Tuning a minibinder against a bacterial epimerase

The target is bacterial dTDP-4-dehydrorhamnose 3,5-epimerase.

Target sequence: MEVQWLAIPDVGVIRPRRLADARGYFSEAFVDRLFRSAVADVTFVQDNHALSRDKGVIRGLHFQRPPHAQGKLVRCTRGRILDVAVDIRSGSPTYGKHVSAEISAENGLQIWIPAGFAHGYCTLETDTEISYKVTDYYAPDCDAGLAFDDPALGIGWPTGDHQPILSARDRTHPCLAELGDVFSYSGPSARP

Starting binder sequence: MKRRKFLMQLFSAQEYVKIVKMSDEEFEAFLEQQKGKLTPEQLEQLKAYYKEAAPRYRERQAQQ

Modelled complex:
Amino acid sequence: MEVQWLAIPDVGVIRPRRLADARGYFSEAFVDRLFRSAVADVTFVQDNHALSRDKGVIRGLHFQRPPHAQGKLVRCTRGRILDVAVDIRSGSPTYGKHVSAEISAENGLQIWIPAGFAHGYCTLETDTEISYKVTDYYAPDCDAGLAFDDPALGIGWPTGDHQPILSARDRTHPCLAELGDVFSYSGPSARP
Amino acid sequence: MKRRKFLMQLFSAQEYVKIVKMSDEEFEAFLEQQKGKLTPEQLEQLKAYYKEAAPRYRERQAQQ
């Protein structure tokens, strides 16, 4: 298992080992002990799965407020996405900046997004499926969002000239400037 | 549905936060300072952003 930390070094891209032969491959997609020692010492409590039928679907940007903040470990089980994490920790040197990674069933990459970040993704193929682990349960009173198209973020979504496909809810999120202080920066995220 | 362009990032995230906190009078003065630096299209984008975000920010502050 290899970890590549991104330009916002709290966010990591994980490459699980794949053991390939003529039939395909075997991969230990998640090993709790290895994740805790190499990436973050957290407990995942819930797995979510999503299917998006169309290319150019955007989901996000989402987070949960304290006391039910979520870290997320995202993988793509079919198709391909551009995954995006936005730093929304007040006082962070990277506040309002984002990182992204292309993750797919083919490349087998996963992305770790700690609490304090807003998360979203854009599908790059039809019938794209993702699976992700979260560190706290769904809490509807803490569920929140950030506008995917907020100019303060400068996210270059890979939709070309096509209109992105979003839910009504995801089209109505506030911009960064409207959120106020949701998370406070307390230094770089701990690495084991 | 209408074809929608992503808004272009003209400033840093922290600068957008400062812009949203401006009074209408401060914002008009800021817009005047941007003439010659931004295109007419970019100026209209900035106006549209402020008109949407600043009232929503003020409403949120008033509810504290």

Every structure and binding outcome here is a computer prediction, not a measurement.

Q: Is the binder mutation A13P predicted to strengthen binding to the target?

A: Yes, it strengthens predicted binding. Ala13, in the binder's first helix, rests against target Gly96, and proline keeps that contact. Its rigid ring may steady the local backbone, though the contacts alone don't explain the gain. This becomes the working design, on which further mutations are made.

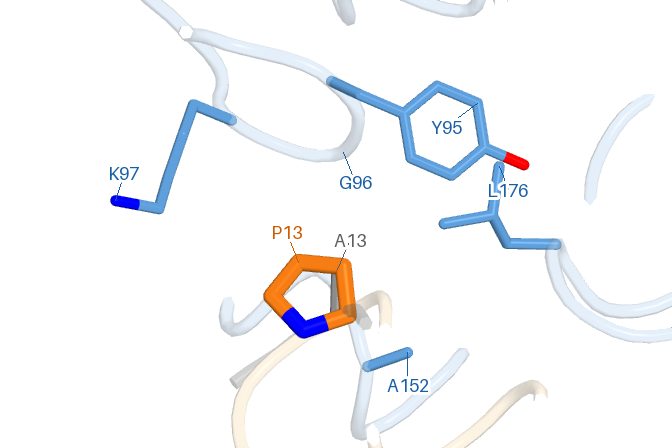
A13P near target Gly96 and Lys97, with the old side chain gray, the new one orange and target residues blue. In every panel, a dashed line is a polar contact in that particular model; the text counts only contacts that most of the models share.

Q: Is Q14F a predicted upgrade over the working design?

A: No, it's a large downgrade. Binder Gln14, in the first helix, only grazes target Tyr95, yet with phenylalanine there is no reliable bound pose. So faint a contact doesn't explain the drop, although the bulky ring may be hard to accommodate. Gln14 stays.

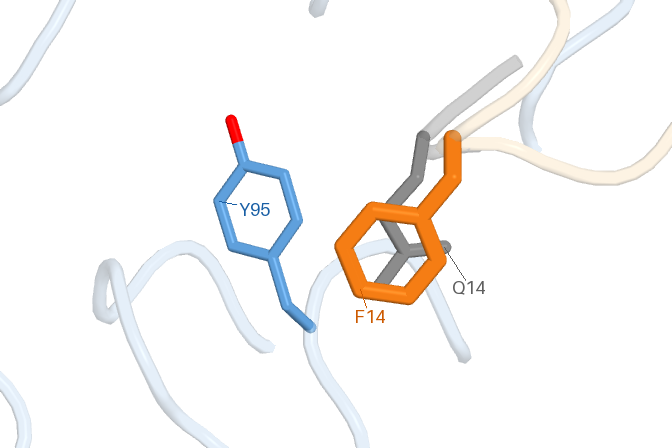
Q14F beside target Tyr95.

Q: Is modelled binding worse or better with R4L?

A: Much worse. In the working design, Arg4 sits in the binder's opening loop and forms a salt bridge with target Asp149. With leucine, the binder cannot be placed with confidence. The shorter, neutral side chain probably gives up the bridge without offering enough contact in exchange. Arg4 is retained.

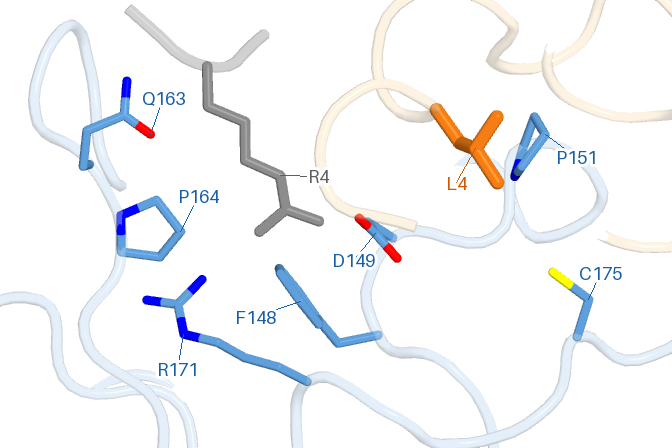
R4L laid onto the earlier design's pose, near target Asp149, Pro151 and Arg171.

Q: Do R4E, Y16H and Y49H together impair predicted binding?

A: Yes, severely, and no convincing complex emerges. Glutamate at binder position 4 would put a negative charge by target Asp149. Binder Tyr16 lies against target Pro151 and Ala152, while Tyr49, in the binder's third helix, meets target Pro151 and Cys175. Smaller, more polar histidines may cover that patch poorly. Any of the three could be responsible, and none is kept.

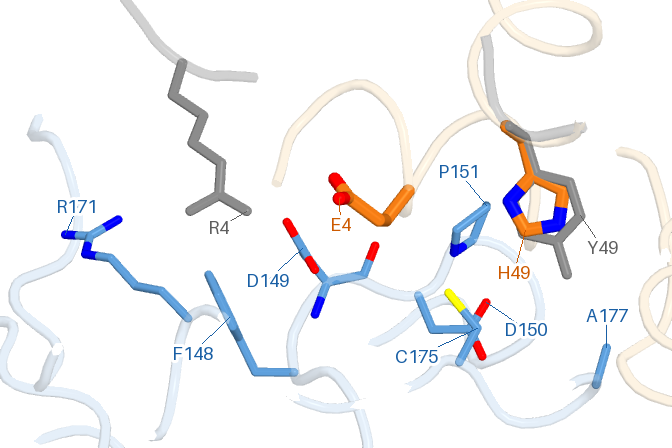
R4E and Y49H laid onto the earlier design's pose, near target Asp149, Pro151 and Cys175.

Q: Does pairing R4K with Q9N tend to improve or spoil predicted binding?

A: It spoils it badly, leaving the pose uncertain. Both loop mutations preserve chemistry while shortening reach. Lysine lacks arginine's broad, flat tip for pairing with target Asp149. Binder Gln9 touches target Pro151 and Gly154 and hydrogen-bonds to the backbone of Ala152, which asparagine may not reach. The two effects can't be separated, and both mutations are dropped.

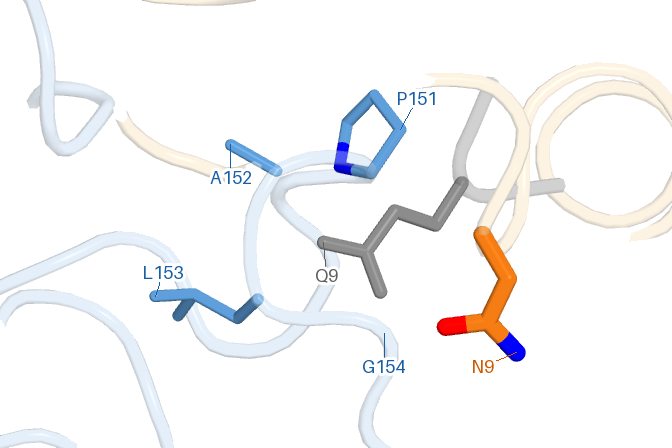
Q9N beside target Pro151, Ala152 and Gly154.

Q: Do F6T, P13A and Y57F strengthen computed binding?

A: No, it stays about the same. In the binder's loop, Phe6 leans on target Phe148 and Trp157, whereas threonine finds no lasting partner. Binder Ala13 still meets target Gly96. In the third helix, Phe57 trades tyrosine's faint touch on target Ala177 for packing against Glu178. Losses and gains may cancel, and the working design is unchanged.

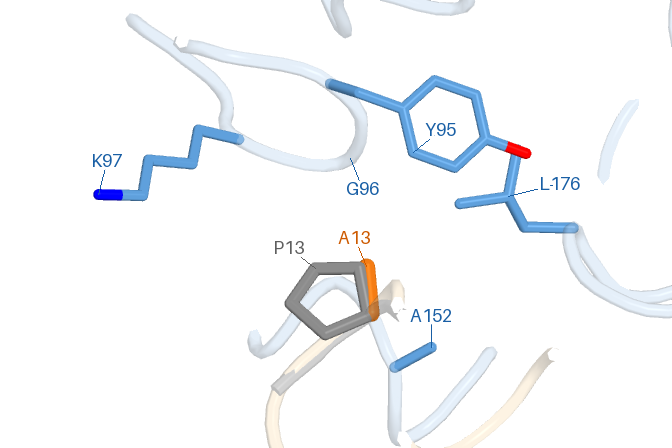
P13A near target Gly96 and Lys97.

Q: Is the combination of R4W, Y16F and A54S an upgrade for predicted binding?

A: Yes, it's an upgrade. Binder Trp4 gives up the salt bridge to target Asp149 and lies against Pro151, so a positive charge here is not essential. Aromatic rings often pack well against proline, which may compensate. Binder Phe16 keeps tyrosine's contacts with target Pro151 and Ala152, while position 54, in the third helix, makes no consistent contact before or after.

Nearby, binder Met8 gains contact with target Pro151 and Gly154. Binder Gln9 exchanges its packing on target Pro151 and its bond to Ala152 for a backbone hydrogen bond with Pro151. No single mutation can claim the gain, and all three enter the working design.

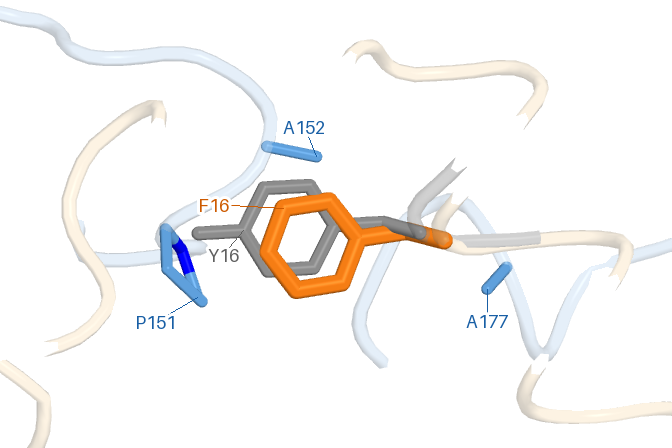
Y16F beside target Pro151, Ala152 and Ala177.

Q: Is modelled binding worse or better with M1Q and A53R?

A: Better. In the binder's third helix, Ala53 simply touches target Glu178. Arginine forms a salt bridge with it, lies along target Cys175 and hydrogen-bonds to the backbone of His173. Binder residue 1 only skims the target either way, so A53R is the likelier contributor, though it isn't tested alone.

Elsewhere, binder Pro13 reaches target Lys97, binder Val17 reaches target Leu176, and binder Tyr49 swaps contact with target Cys175 for a hydrogen bond to Asp150. Binder Gln9 lets go of target Pro151 and Gly154. Both mutations are carried forward.

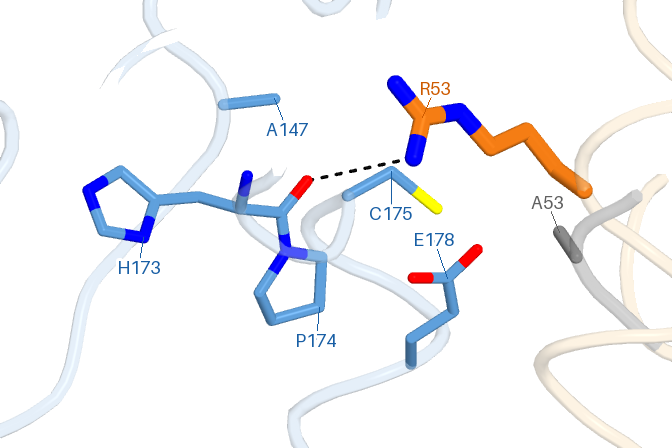
A53R near target His173, Cys175 and Glu178.

Q: Do K5H, Q14K and R53P impair predicted binding?

A: Yes, it is impaired. Binder Pro53 still touches target Cys175 and Glu178 but loses arginine's salt bridge and hydrogen bond, and it may strain the helix. Binder Lys14 settles against target Tyr95, while loop position 5 has no regular partner as either residue. New hydrogen bonds from binder Ser54 to target Cys175 and Glu178 apparently don't make up the difference. The set is discarded.

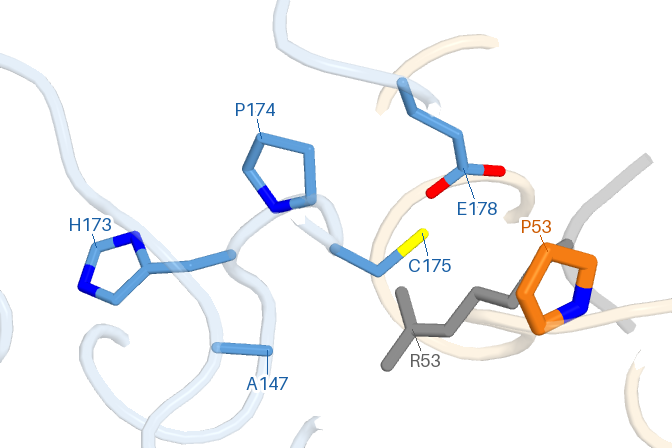
R53P near target His173, Cys175 and Glu178.

Q: Are L7A and F16I expected to improve or spoil binding?

A: They are expected to spoil it badly, with no dependable pose. Leu7 in the binder's loop and Phe16 in its first helix both cover target Pro151, and Phe16 also meets target Ala152. Trimming one and replacing the other's flat ring with a branched chain probably thins this hydrophobic cover. Their separate costs are unknown, and neither is kept.

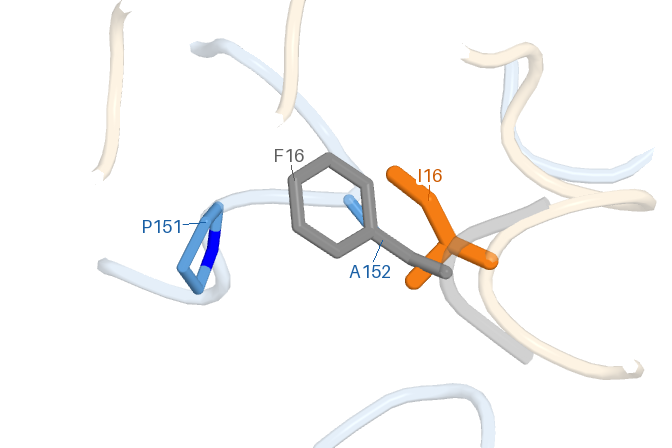
F16I beside target Pro151 and Ala152.

Q: Does W4G strengthen predicted binding?

A: No, it gets far weaker. Binder Trp4 now spans target Asp149 and Pro151, and with glycine the binder finds no clear placement. Removing the side chain takes away that broad surface and probably loosens the loop. Together with R4L, this suggests the position needs a large side chain. Trp4 stays.

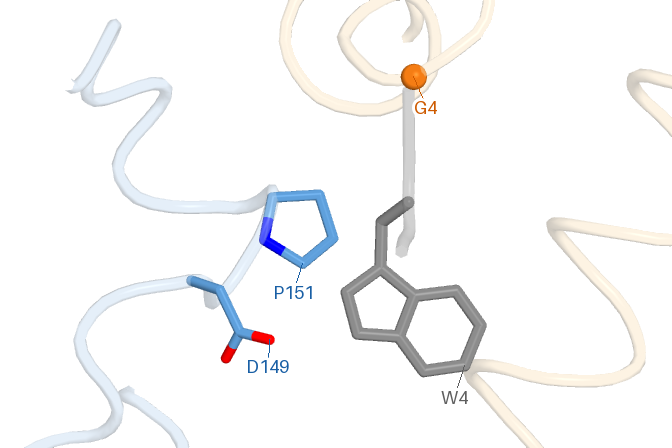
W4G laid onto the earlier design's pose, beside target Asp149 and Pro151.

Q: Is M8L a predicted upgrade over the working design?

A: No, it's a steep downgrade, and the bound arrangement becomes uncertain. Met8, in the binder's loop, nestles against target Gly154 and Ile155. Leucine is also hydrophobic, but it is branched and shorter, so it may not fit where slender, flexible methionine does. Met8 remains.

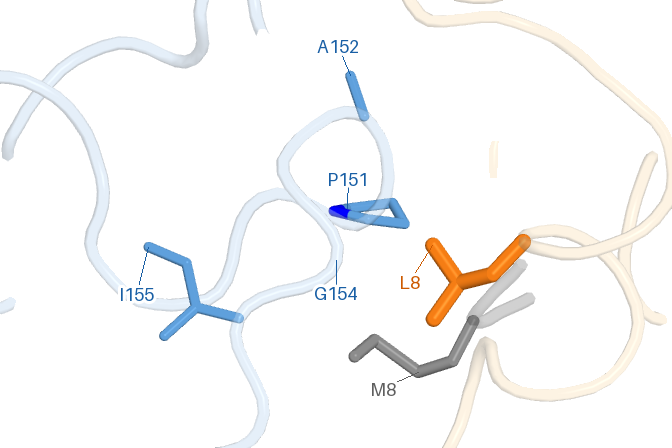
M8L near target Gly154 and Ile155.

Q: Is computed binding worse or better with W4G, R53P and Y57F?

A: Far worse, with no trustworthy pose. The binder loses the tryptophan that covers target Asp149 and Pro151, and the arginine that engages target His173, Cys175 and Glu178. Binder Tyr57 only brushes target Ala177 and Glu178. W4G alone already causes a large drop, so this says little about the other two. None is adopted.

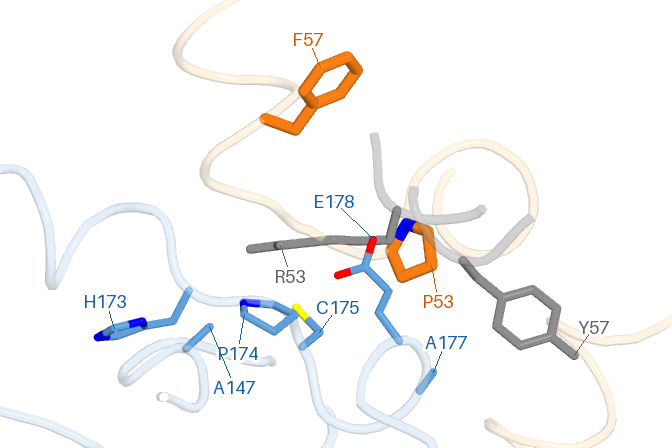
R53P and Y57F near target Cys175, Ala177 and Glu178.

Q: Does R53P on its own impair predicted binding?

A: Yes, it does, and the pose shifts. Proline touches target Cys175 and Glu178 but cannot replace the polar bonds to His173 and Glu178. Lacking a backbone NH, it may also distort the third helix. Binder Ser54 again gains hydrogen bonds, but binder Trp4, Arg56 and Arg60 lose packing with target Asp149, Glu178 and Pro174, respectively, and Arg56 nears the like-charged target Arg171.

The same changes appear when K5H and Q14K are present, so proline could well account for that result too. The working design keeps Arg53.

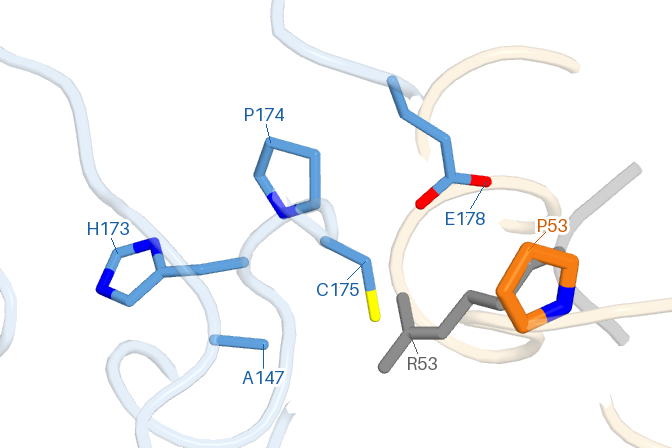
R53P beside target His173, Pro174, Cys175 and Glu178.

Q: Do K2L and R53Y tend to improve or spoil modelled binding?

A: They improve it. In the binder's loop, Leu2 replaces lysine's hydrogen bond to target Thr159 with hydrophobic packing against Phe148 and Trp157. Binder Tyr53 keeps the contact with target Cys175, while binder Arg56 takes over the hydrogen bond to the target's His173 backbone and the salt bridge with Glu178. That handover may be why Arg53 can be spared. Binder Arg3 also gains a salt bridge with target Asp149. The credit belongs to the pair, and both join the working design.

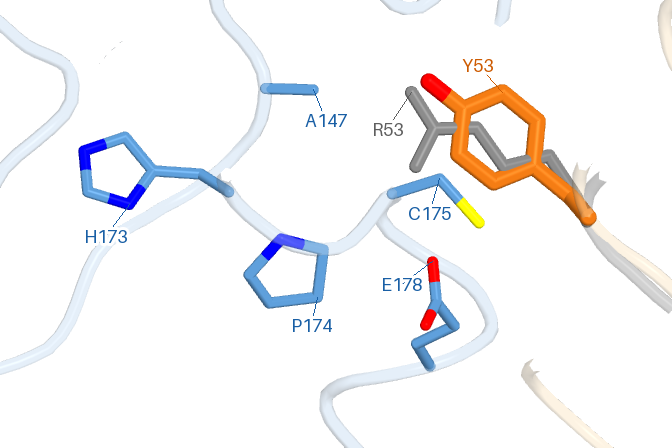
R53Y near target His173, Cys175 and Glu178.

Q: Do P13A, Y49F and Y53F strengthen predicted binding?

A: No, it becomes much weaker, and no pose is convincing. Y49F removes the hydroxyl suited to hydrogen-bonding with target Asp150, Y53F alters the ring against target Cys175, and P13A removes the proline against target Gly96 and Lys97. The lost hydrogen bond is a plausible cause, but this design doesn't isolate it. All three are set aside.

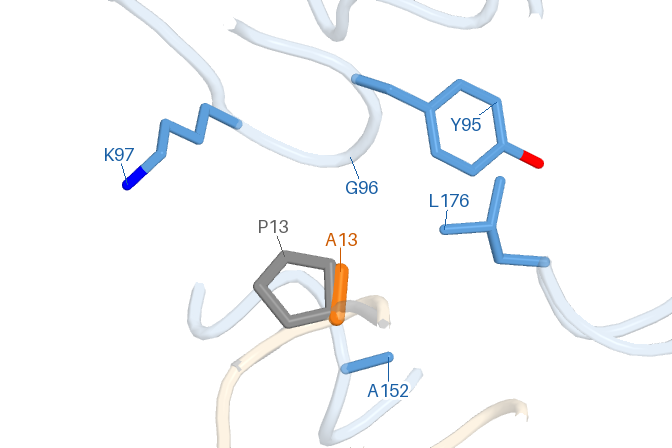
P13A beside target Tyr95, Gly96 and Lys97.

Q: Is R3L with F16Q an upgrade for predicted binding?

A: No, it's a major downgrade, with no reliable complex. Leucine in the binder's loop cannot keep Arg3's salt bridge with target Asp149, and polar glutamine is probably a poor substitute for Phe16's ring on target Pro151 and Ala152. Either or both may matter, and the working design stands.

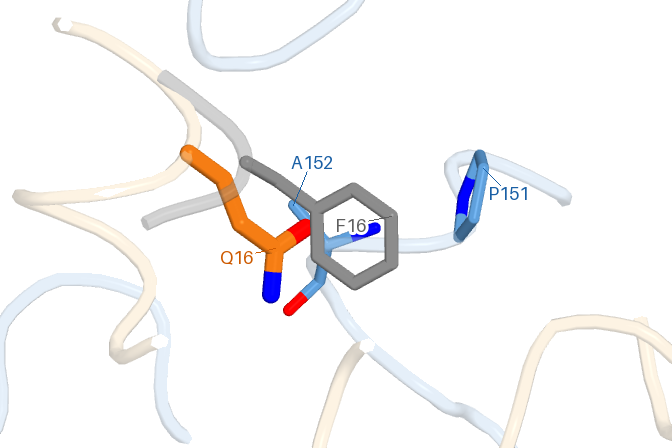
F16Q beside target Pro151 and Ala152.

The best design overall is the one completed by K2L and R53Y. Relative to the start it carries M1Q, K2L, R4W, A13P, Y16F, A53Y and A54S. Its predicted binding is far better, and its interface is modelled with confidence.

Final binder sequence: QLRWKFLMQLFSPQEFVKIVKMSDEEFEAFLEQQKGKLTPEQLEQLKAYYKEYSPRYRERQAQQ

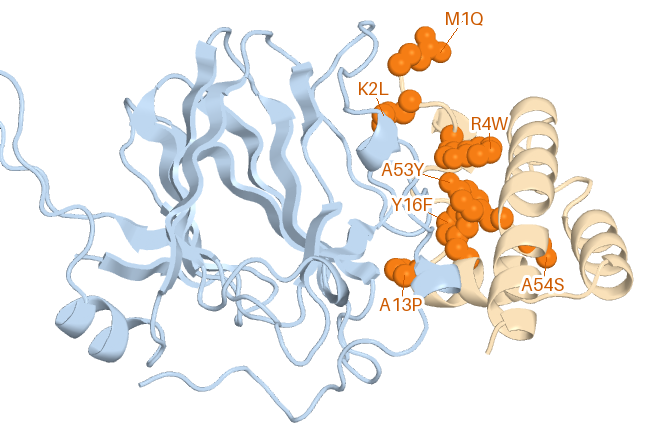
The final complex, with the target pale blue, the binder pale orange and side chains that differ from the start as orange spheres.

The predictions favor a binder that surrounds target Pro151 with large hydrophobic side chains: Trp4, Leu7, an aromatic ring at position 16, and Tyr49, which also hydrogen-bonds to target Asp150. Around that center, they favor binder Met8 against target Gly154 and Ile155, binder Pro13 against target Gly96 and Lys97, and binder Leu2 against target Phe148 and Trp157. Binder Val17 and Val20, never varied, cover target Ala177.

The target's acidic residues find positive partners in the best model, with binder Arg3 at target Asp149 and binder Arg56 at target Glu178. Binder position 53 appears to suit a long side chain that reaches target Cys175, either arginine or tyrosine. Many of these preferences come from combined mutations, so they remain inferences.

The clearest things to avoid come from single mutations in the binder: glycine or leucine at position 4, leucine at 8, phenylalanine at 14 and proline at 53. Less directly, the predictions also discourage smaller or more polar replacements at position 16 and any of the tested replacements for Tyr49.